Client: The target is a DUF5611 domain-containing protein from a Methanomassiliicoccales archaeon.

Target sequence: MMEYDIKRGHFKNIESDGLKDMLTEFFGGYQEDGDTLIANYGAMIEMRVKVLSKSSLVVETKTDTNVSDDVAMDTIRKFNKFLESATGLNSKQRRDRLSKKAKEGKL

Starting binder: MKKTIITLIRRILRIFFAFLKRLEKLAENSGDPEINKKIEKILSNIFVMIFEMLGYLLDNFEDDDDDFDDDDEDDQ

Backbone model:
């Protein structure tokens, strides 16, 4: 389970139906399990995403290791574009915030 | 330079998936449901971390931008 920061002012874009719309756009659909949304795409047999607070969301995945390299690469691109859309932070920004938390002991 | 790094990423991905397949088989062969549940959770966390790390590498080498990471605190 990975916890991601949501960029200031971005929570309004994912609240209500916003996150659901993003799951549909990037992964073709979603299912609901309480307050958790579930997607299935490419190498991700199951991706579970839940808004933890106005400033963070959590993601958990189950991955199929038997897919081709091309399917895996496509899944990686889609996964990271989804995270950028949902959090407002690109891969570098998400990594930098994680490094700051590790240095501060807030992991 | 981009094609060389993408090829390297593909090779790392193959090696990593082979390693994870071995871990999945070891978990199945243990026969202990408690151990299987723990290993599935660990594999899920590792997959997310690896997918994010590889995506980070792809983004950095495909886009070749040297942007400094600014905090977007409403003044930029």

Consultant: All the structures and effects we discuss are model predictions, untested by experiment.

Client: The first step mutates the binder with Lys21→His, Tyr56→Leu and Leu58→Glu. On the target, the lysine touches Thr65 and Asn66, the tyrosine Ser91 and Lys92, and the leucine Met73. How does predicted affinity compare with the starting design, our reference?

Consultant: It matches closely, so the reference stays. His21 hydrogen-bonds to target Thr65, Leu56 keeps only Lys92, and Glu58 trades Met73 for a salt bridge with Arg77. Gains and losses may cancel.

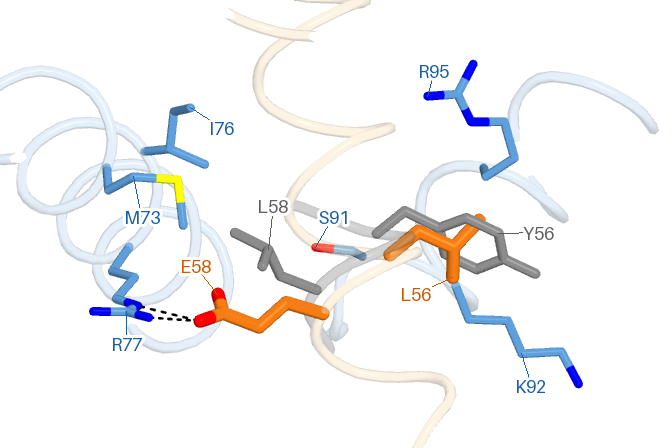
Tyr56→Leu and Leu58→Glu near Met73, Arg77 and Lys92, with old side chains gray, new ones orange and target residues blue. The close-ups each come from a single predicted structure, whose polar contacts are dashed; only those that persist from model to model count as bonds in the text.

Client: Phe47→Tyr, Phe51→His and Asp74→Ile. Phe47 rests on target Thr63, Phe51 on Thr75, Ile76 and Phe79, and Asp74 has no steady partner. Keep or toss?

Consultant: Toss; predicted binding worsens, and no reliable pose emerges. A polar histidine may suit that hydrophobic patch poorly, though the mutations cannot be separated.

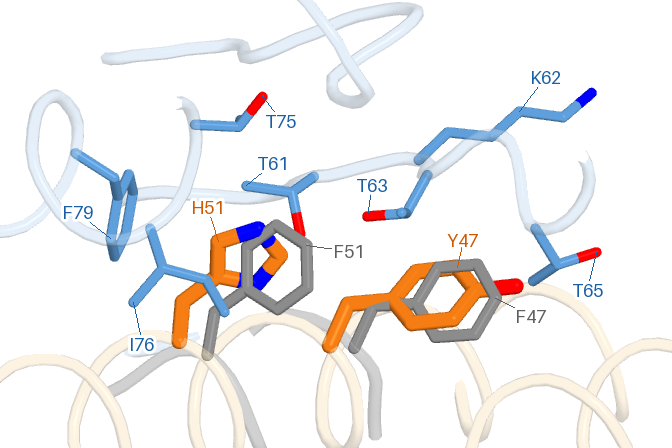
Phe51→His and Phe47→Tyr near target Thr63, Ile76 and Phe79.

Client: What affinity change is expected from Ile6→Trp, Lys21→Glu and Ser44→His? Ile6 grazes target Met73, Lys21 hydrogen-bonds to Asn66, and Ser44 to the Thr61 backbone.

Consultant: A decrease, with the binder's placement uncertain. Histidine may be too bulky where serine meets the target's strand, but that is only inference.

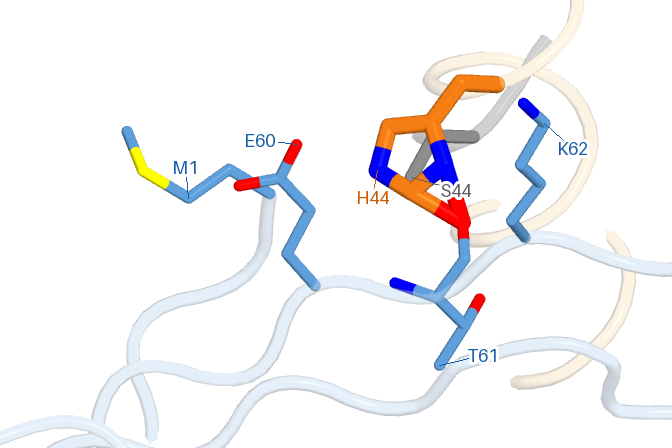
Ser44→His near target Glu60 and Thr61.

Client: Do Glu28→Ala, Val48→Ile and Asn60→Lys push predicted affinity up or down? Only Val48, in the second helix, has steady contacts, with target Met2, Thr61 and Phe79.

Consultant: Up, and this becomes the reference. Ile48 keeps those partners and adds Val59 and Glu60, so its extra carbon plausibly fills space against the strands. The other two still make no steady contact, though they could help indirectly.

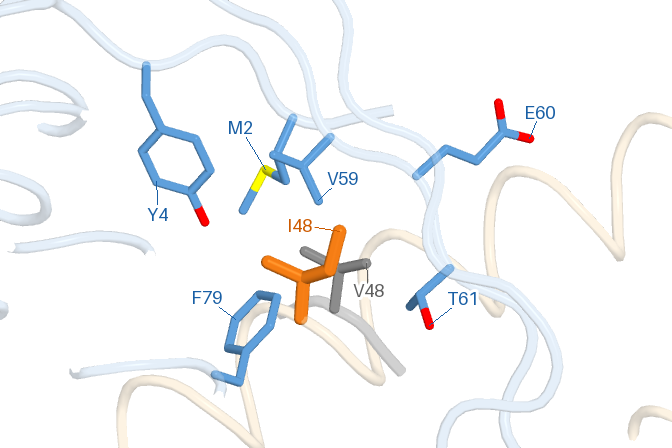
Val48→Ile among target Met2, Val59, Glu60, Thr61 and Phe79.

Client: Next come Glu24→Gln, Ser30→Glu and Phe47→Thr. Glu24 brushes target Thr63 and Thr65, Phe47 packs against both, and Ser30 is in a loop without steady contact. Is predicted affinity enhanced?

Consultant: Yes, enhanced, so all three enter the reference. Gln24 hydrogen-bonds to the target's Thr63 backbone, Thr47 sits on Thr61, and Glu30 stays free. The binder's Phe17 and Leu20 now reach Thr63, suggesting that removing the ring lets the first helix settle closer.

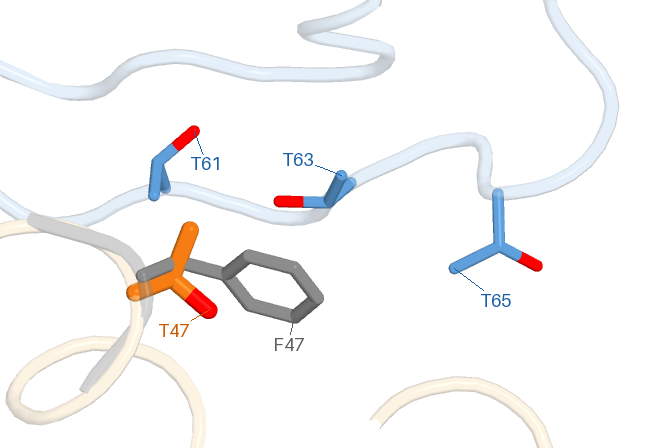
Phe47→Thr beside target Thr61, Thr63 and Thr65.

Client: Before I order Phe17→Leu, Leu20→Met and Leu54→Met, are they predicted to hurt binding? Phe17 covers target Ala43, Thr63, Thr65 and Ala72, Leu20 shares those threonines, and Leu54 touches Ile76.

Consultant: Yes, predicted binding suffers. Met54 still meets target Ile76, but Leu17 and Met20 only skim the surface. The loss probably lies there, where a broad ring and a branched leucine fit more snugly.

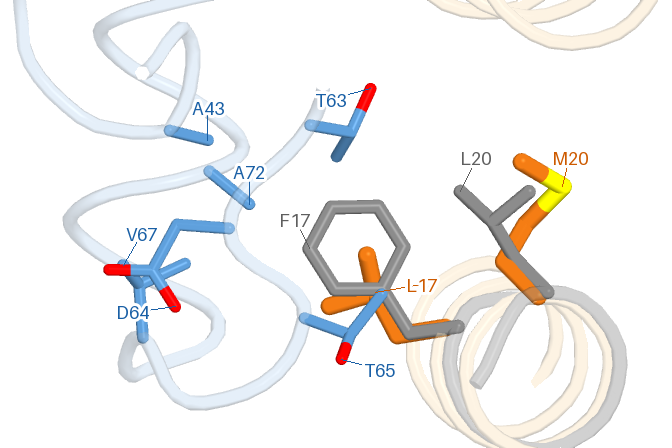
Phe17→Leu and Leu20→Met near target Thr63, Thr65 and Ala72.

Client: How does a variant with Leu13→Phe, Arg14→Ile and Glu62→Asp compare? Leu13 lies against target Ala72 and Ile76, while Arg14 forms a salt bridge with Asp69, and Glu62 with Arg77.

Consultant: Its predicted affinity falls short of the reference. Asp62 keeps its bridge, but Ile14 cannot pair with the charge of target Asp69, and Phe13 shifts from Ile76 toward Asp69. Either loss could matter.

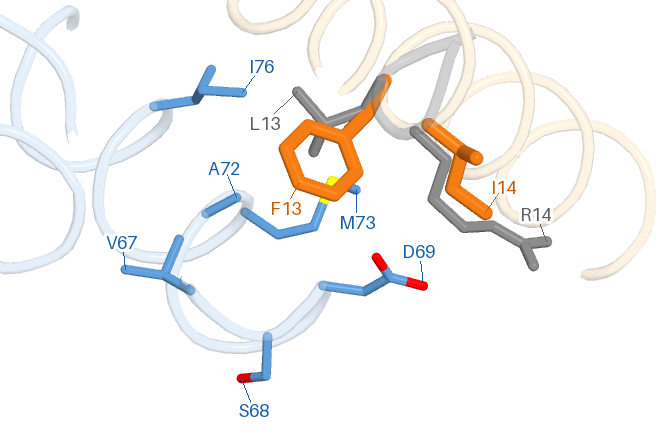
Leu13→Phe and Arg14→Ile near target Asp69, Ala72 and Ile76.

Client: Leu13→His, Phe17→Thr and Ser44→Thr: keep or toss? The first two old residues flank target Ala72, and the serine bonds to the Thr61 backbone.

Consultant: Toss; modelled binding weakens. Thr44 preserves the hydrogen bond, but His13 touches only target Met73 and Thr17 only Thr65. Binder Leu20 and Gln24 also lose Thr63, so the first helix seems to need its hydrophobic anchors.

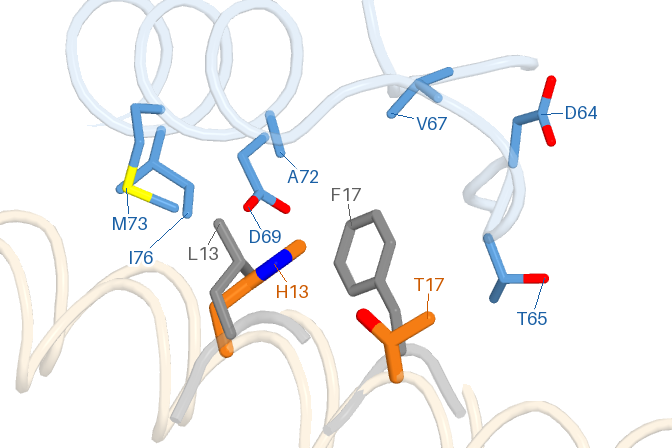
Phe17→Thr and Leu13→His near target Thr65, Ala72 and Met73.

Client: What affinity change do you expect for Lys21→Gln, Lys41→Asn and Asn45→Phe? Lys21 contacts target Thr65 and Asn66, Lys41 pairs with Glu60, and Asn45 bonds to the backbone of Met1 and Met2.

Consultant: None to speak of, so the reference stands. Gln21 keeps both partners, Asn41 gives up the salt bridge, and Phe45 leans on target Met2. The lost polar contacts may be dispensable, or offset by that packing.

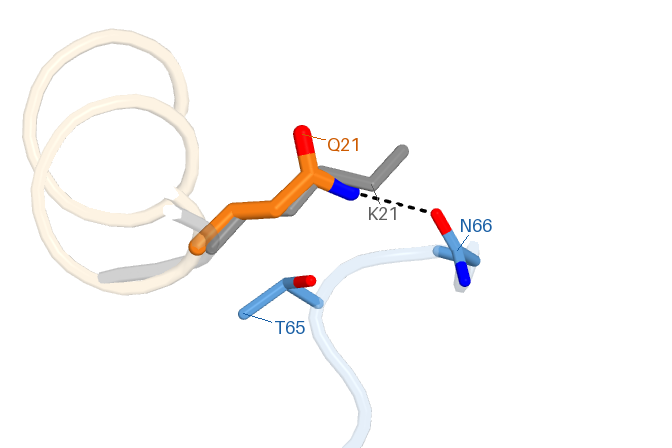
Lys21→Gln beside target Thr65 and Asn66.

Client: Which way do Phe51→His, Leu58→Phe and Glu62→Lys move predicted affinity? Phe51 sits on target Ile76 and Phe79, Leu58 on Met73 and Ile76, and Glu62 pairs with Arg77.

Consultant: Sharply down. Lys62 puts a positive charge beside target Arg77, likely turning attraction into repulsion. His51 keeps its neighbors but is less hydrophobic, and Phe58 loses Ile76. All three could contribute.

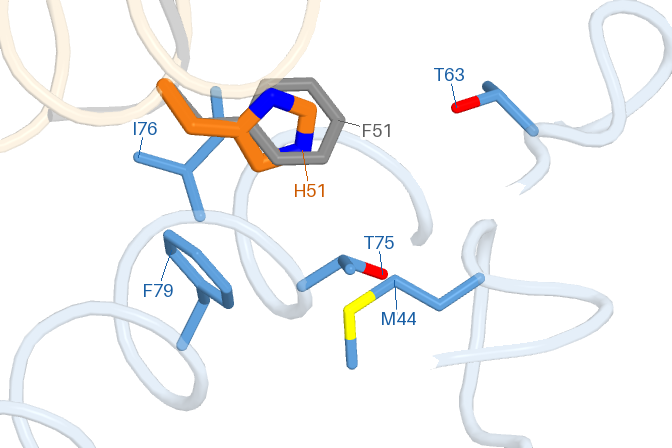
Phe51→His near target Ile76 and Phe79.

Client: Do Leu13→Phe, Glu52→Arg and Leu54→Tyr enhance predicted affinity? Both leucines touch target Ile76. Glu52 hydrogen-bonds to Tyr4, rests on Leu83 and forms a salt bridge with Arg94.

Consultant: No, it is greatly diminished, and the model finds no dependable arrangement. Arg52 would presumably repel target Arg94, while two new rings might crowd Ile76.

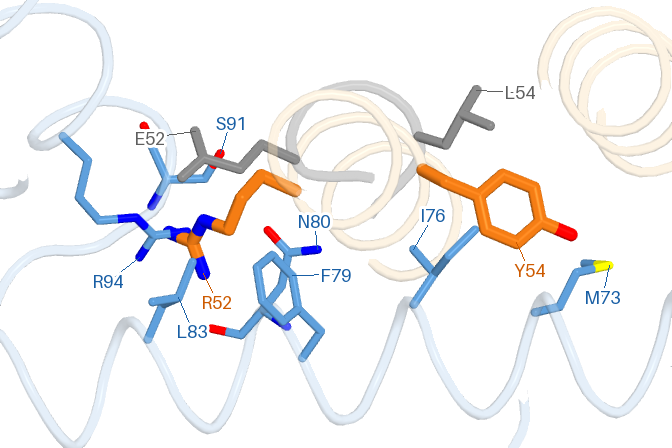
Glu52→Arg and Leu54→Tyr, overlaid on the earlier design's pose, near target Ile76, Leu83 and Arg94.

Client: Would Ile48→Glu, Phe51→Leu and Leu58→Phe hurt binding? Ile48 nestles between the target's strands and Phe79, Phe51 touches Ile76 and Phe79, and Leu58 touches Met73 and Ile76.

Consultant: Yes, predicted binding suffers badly, with no trustworthy pose. I suspect the cost of burying a charge in a largely hydrophobic site near target Glu60, though losing the Phe51 ring could add to it.

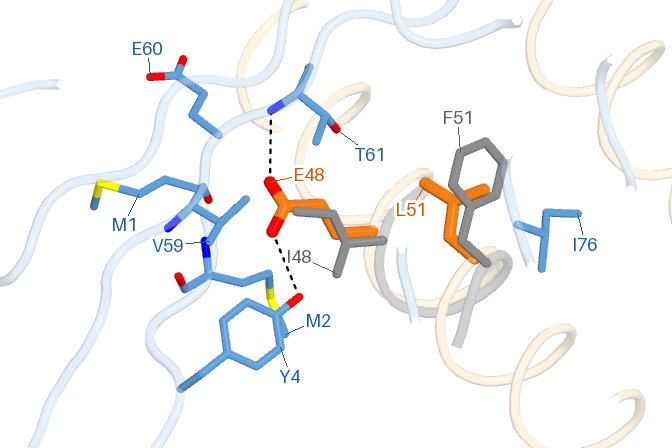
Ile48→Glu and Phe51→Leu near target Met2, Val59, Glu60 and Ile76.

Client: How does Arg10→Lys with Lys41→Gln and Glu62→Asp compare? The old residues form salt bridges with target Asp70, Glu60 and Arg77, respectively.

Consultant: Predicted affinity is about level with the reference, which stays. Lys10 and Asp62 retain their bridges, so charge seems to matter more than exact shape there. Gln41 drops the bridge to target Glu60, which again looks expendable.

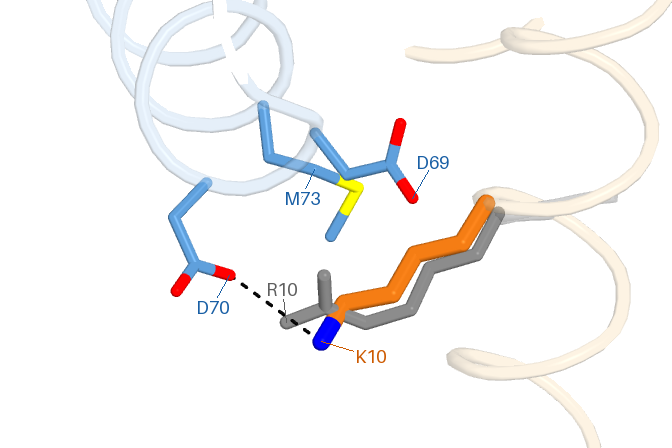
Arg10→Lys near target Asp69, Asp70 and Met73.

Client: Ser44→Ala, Glu52→Tyr and Gly55→Tyr: keep or toss? Ser44 bonds to target Thr61, Glu52 to Tyr4 and Arg94, and Gly55 lightly touches Ile76 and Asn80.

Consultant: Toss; predicted binding is far worse, and no convincing complex forms. Alanine has no hydroxyl, tyrosine lacks glutamate's charge, and a ring replacing glycine may collide with the target's helix.

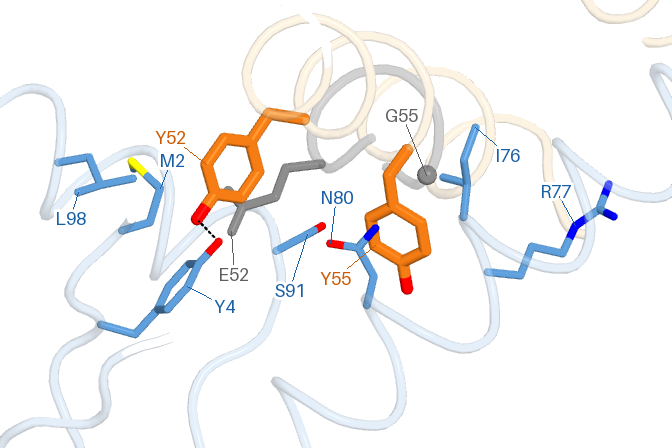
Glu52→Tyr and Gly55→Tyr near target Tyr4, Ile76 and Asn80.

Client: What is the expected affinity change for Lys21→Gln, Gln24→Met and Leu54→Tyr? Lys21 meets target Thr65 and Asn66, Gln24 bonds to the Thr63 backbone, and Leu54 rests on Ile76.

Consultant: A large decrease. Gln21 still bonds to target Asn66 and was tolerated earlier, which points to the others. Met24 touches Thr65 but forfeits the backbone bond, and binder Phe17 and Leu20 lose Thr63. Tyr54 remains on Ile76, where its bulk may shift the fit.

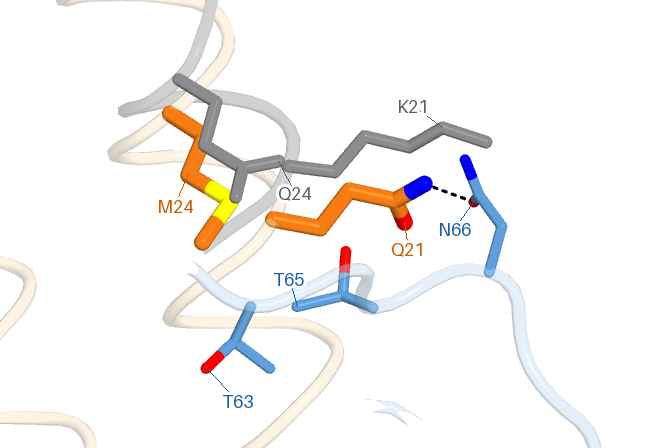
Lys21→Gln and Gln24→Met near target Thr63, Thr65 and Asn66.

Client: Do Leu13→Phe, Lys21→Asn and Glu52→Gln send predicted affinity up or down? Leu13 contacts target Ala72 and Ile76, Lys21 Thr65 and Asn66, and Glu52 Tyr4, Leu83 and Arg94.

Consultant: Down. Gln52 hydrogen-bonds to target Tyr4 and Arg94 but cannot form a salt bridge, which suggests the charge counts. However, Phe13 also loses Ala72, and Asn21 moves its bond to Thr65, so the cause is unresolved.

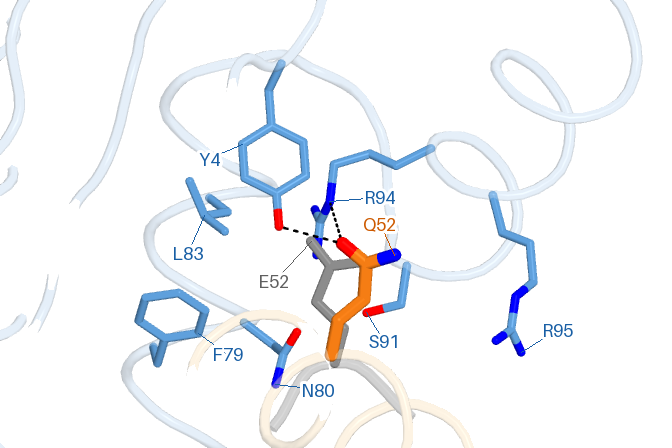
Glu52→Gln near target Tyr4, Leu83 and Arg94.

Client: Is predicted affinity enhanced by Arg14→Asn, Phe17→Tyr and Lys41→Trp? Arg14 pairs with target Asp69, Lys41 with Glu60, and Phe17 spans Ala43, Thr63, Thr65 and Ala72.

Consultant: No, diminished. Asn14 and Trp41 make only glancing contact, Tyr17 loses target Ala43, and binder Leu13 slips off Ile76. Since the Glu60 bridge seems optional, the missing Asp69 bridge and the added hydroxyl are likelier causes.

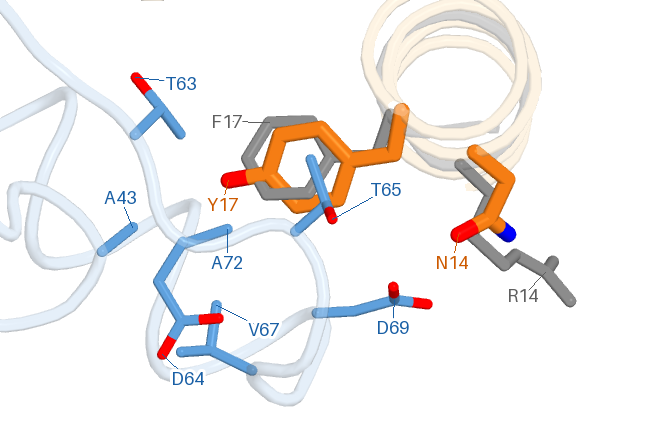
Phe17→Tyr and Arg14→Asn near target Ala43, Thr65 and Asp69.

Client: Before I order Met1→Ser, Met49→Leu and Phe61→Tyr, would they hurt binding? Of these binder residues, only Met49 has a steady partner, target Met2.

Consultant: No, they are predicted to help, giving a new reference. Leu49 stays on target Met2, Ser1 and Tyr61 make no steady contact, and binder Leu13 gains Met73. These small contact changes do not clearly explain the gain.

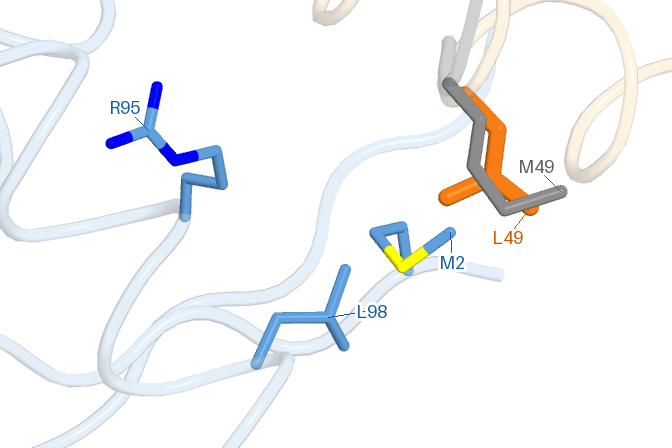
Met49→Leu near target Met2, Arg95 and Leu98.

Client: Which design is best overall?

Consultant: That one, which is predicted to bind far better than the start. It carries Met1→Ser, Glu24→Gln, Glu28→Ala, Ser30→Glu, Phe47→Thr, Val48→Ile, Met49→Leu, Asn60→Lys and Phe61→Tyr.

Final binder: SKKTIITLIRRILRIFFAFLKRLQKLAANEGDPEINKKIEKILSNITILIFEMLGYLLDKYEDDDDDFDDDDEDDQ

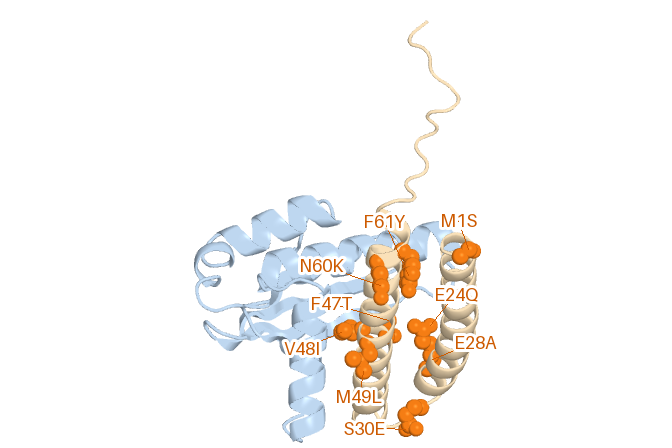
The final complex, with the target pale blue, the binder pale orange and side chains that differ from the start as orange spheres.

Client: So what does this target want from a binder?

Consultant: The predictions favor a hydrophobic center spread over two helices, although every step combines mutations, so individual roles are inferred. The binder's Leu13 and Leu54 cover target Ile76, Phe17 and Leu20 cover Thr63 and Thr65, and Ile48 and Phe51 meet Phe79, with Leu49 on Met2. A small residue at binder position 47 seems to help the fit.

Around that center, they favor Gln24 and a small hydroxyl side chain at 44 for hydrogen bonds to the target's backbone. Positive charges at binder positions 10 and 14 suit target Asp70 and Asp69, and negative ones at 52 and 62 suit Arg94 and Arg77. Binder positions 21, 41 and 45 look more forgiving.

They argue against like charges facing those arginines, a charge at 48, replacing Phe17 or Phe51, and aromatic rings at 13, 54, 55 or 58.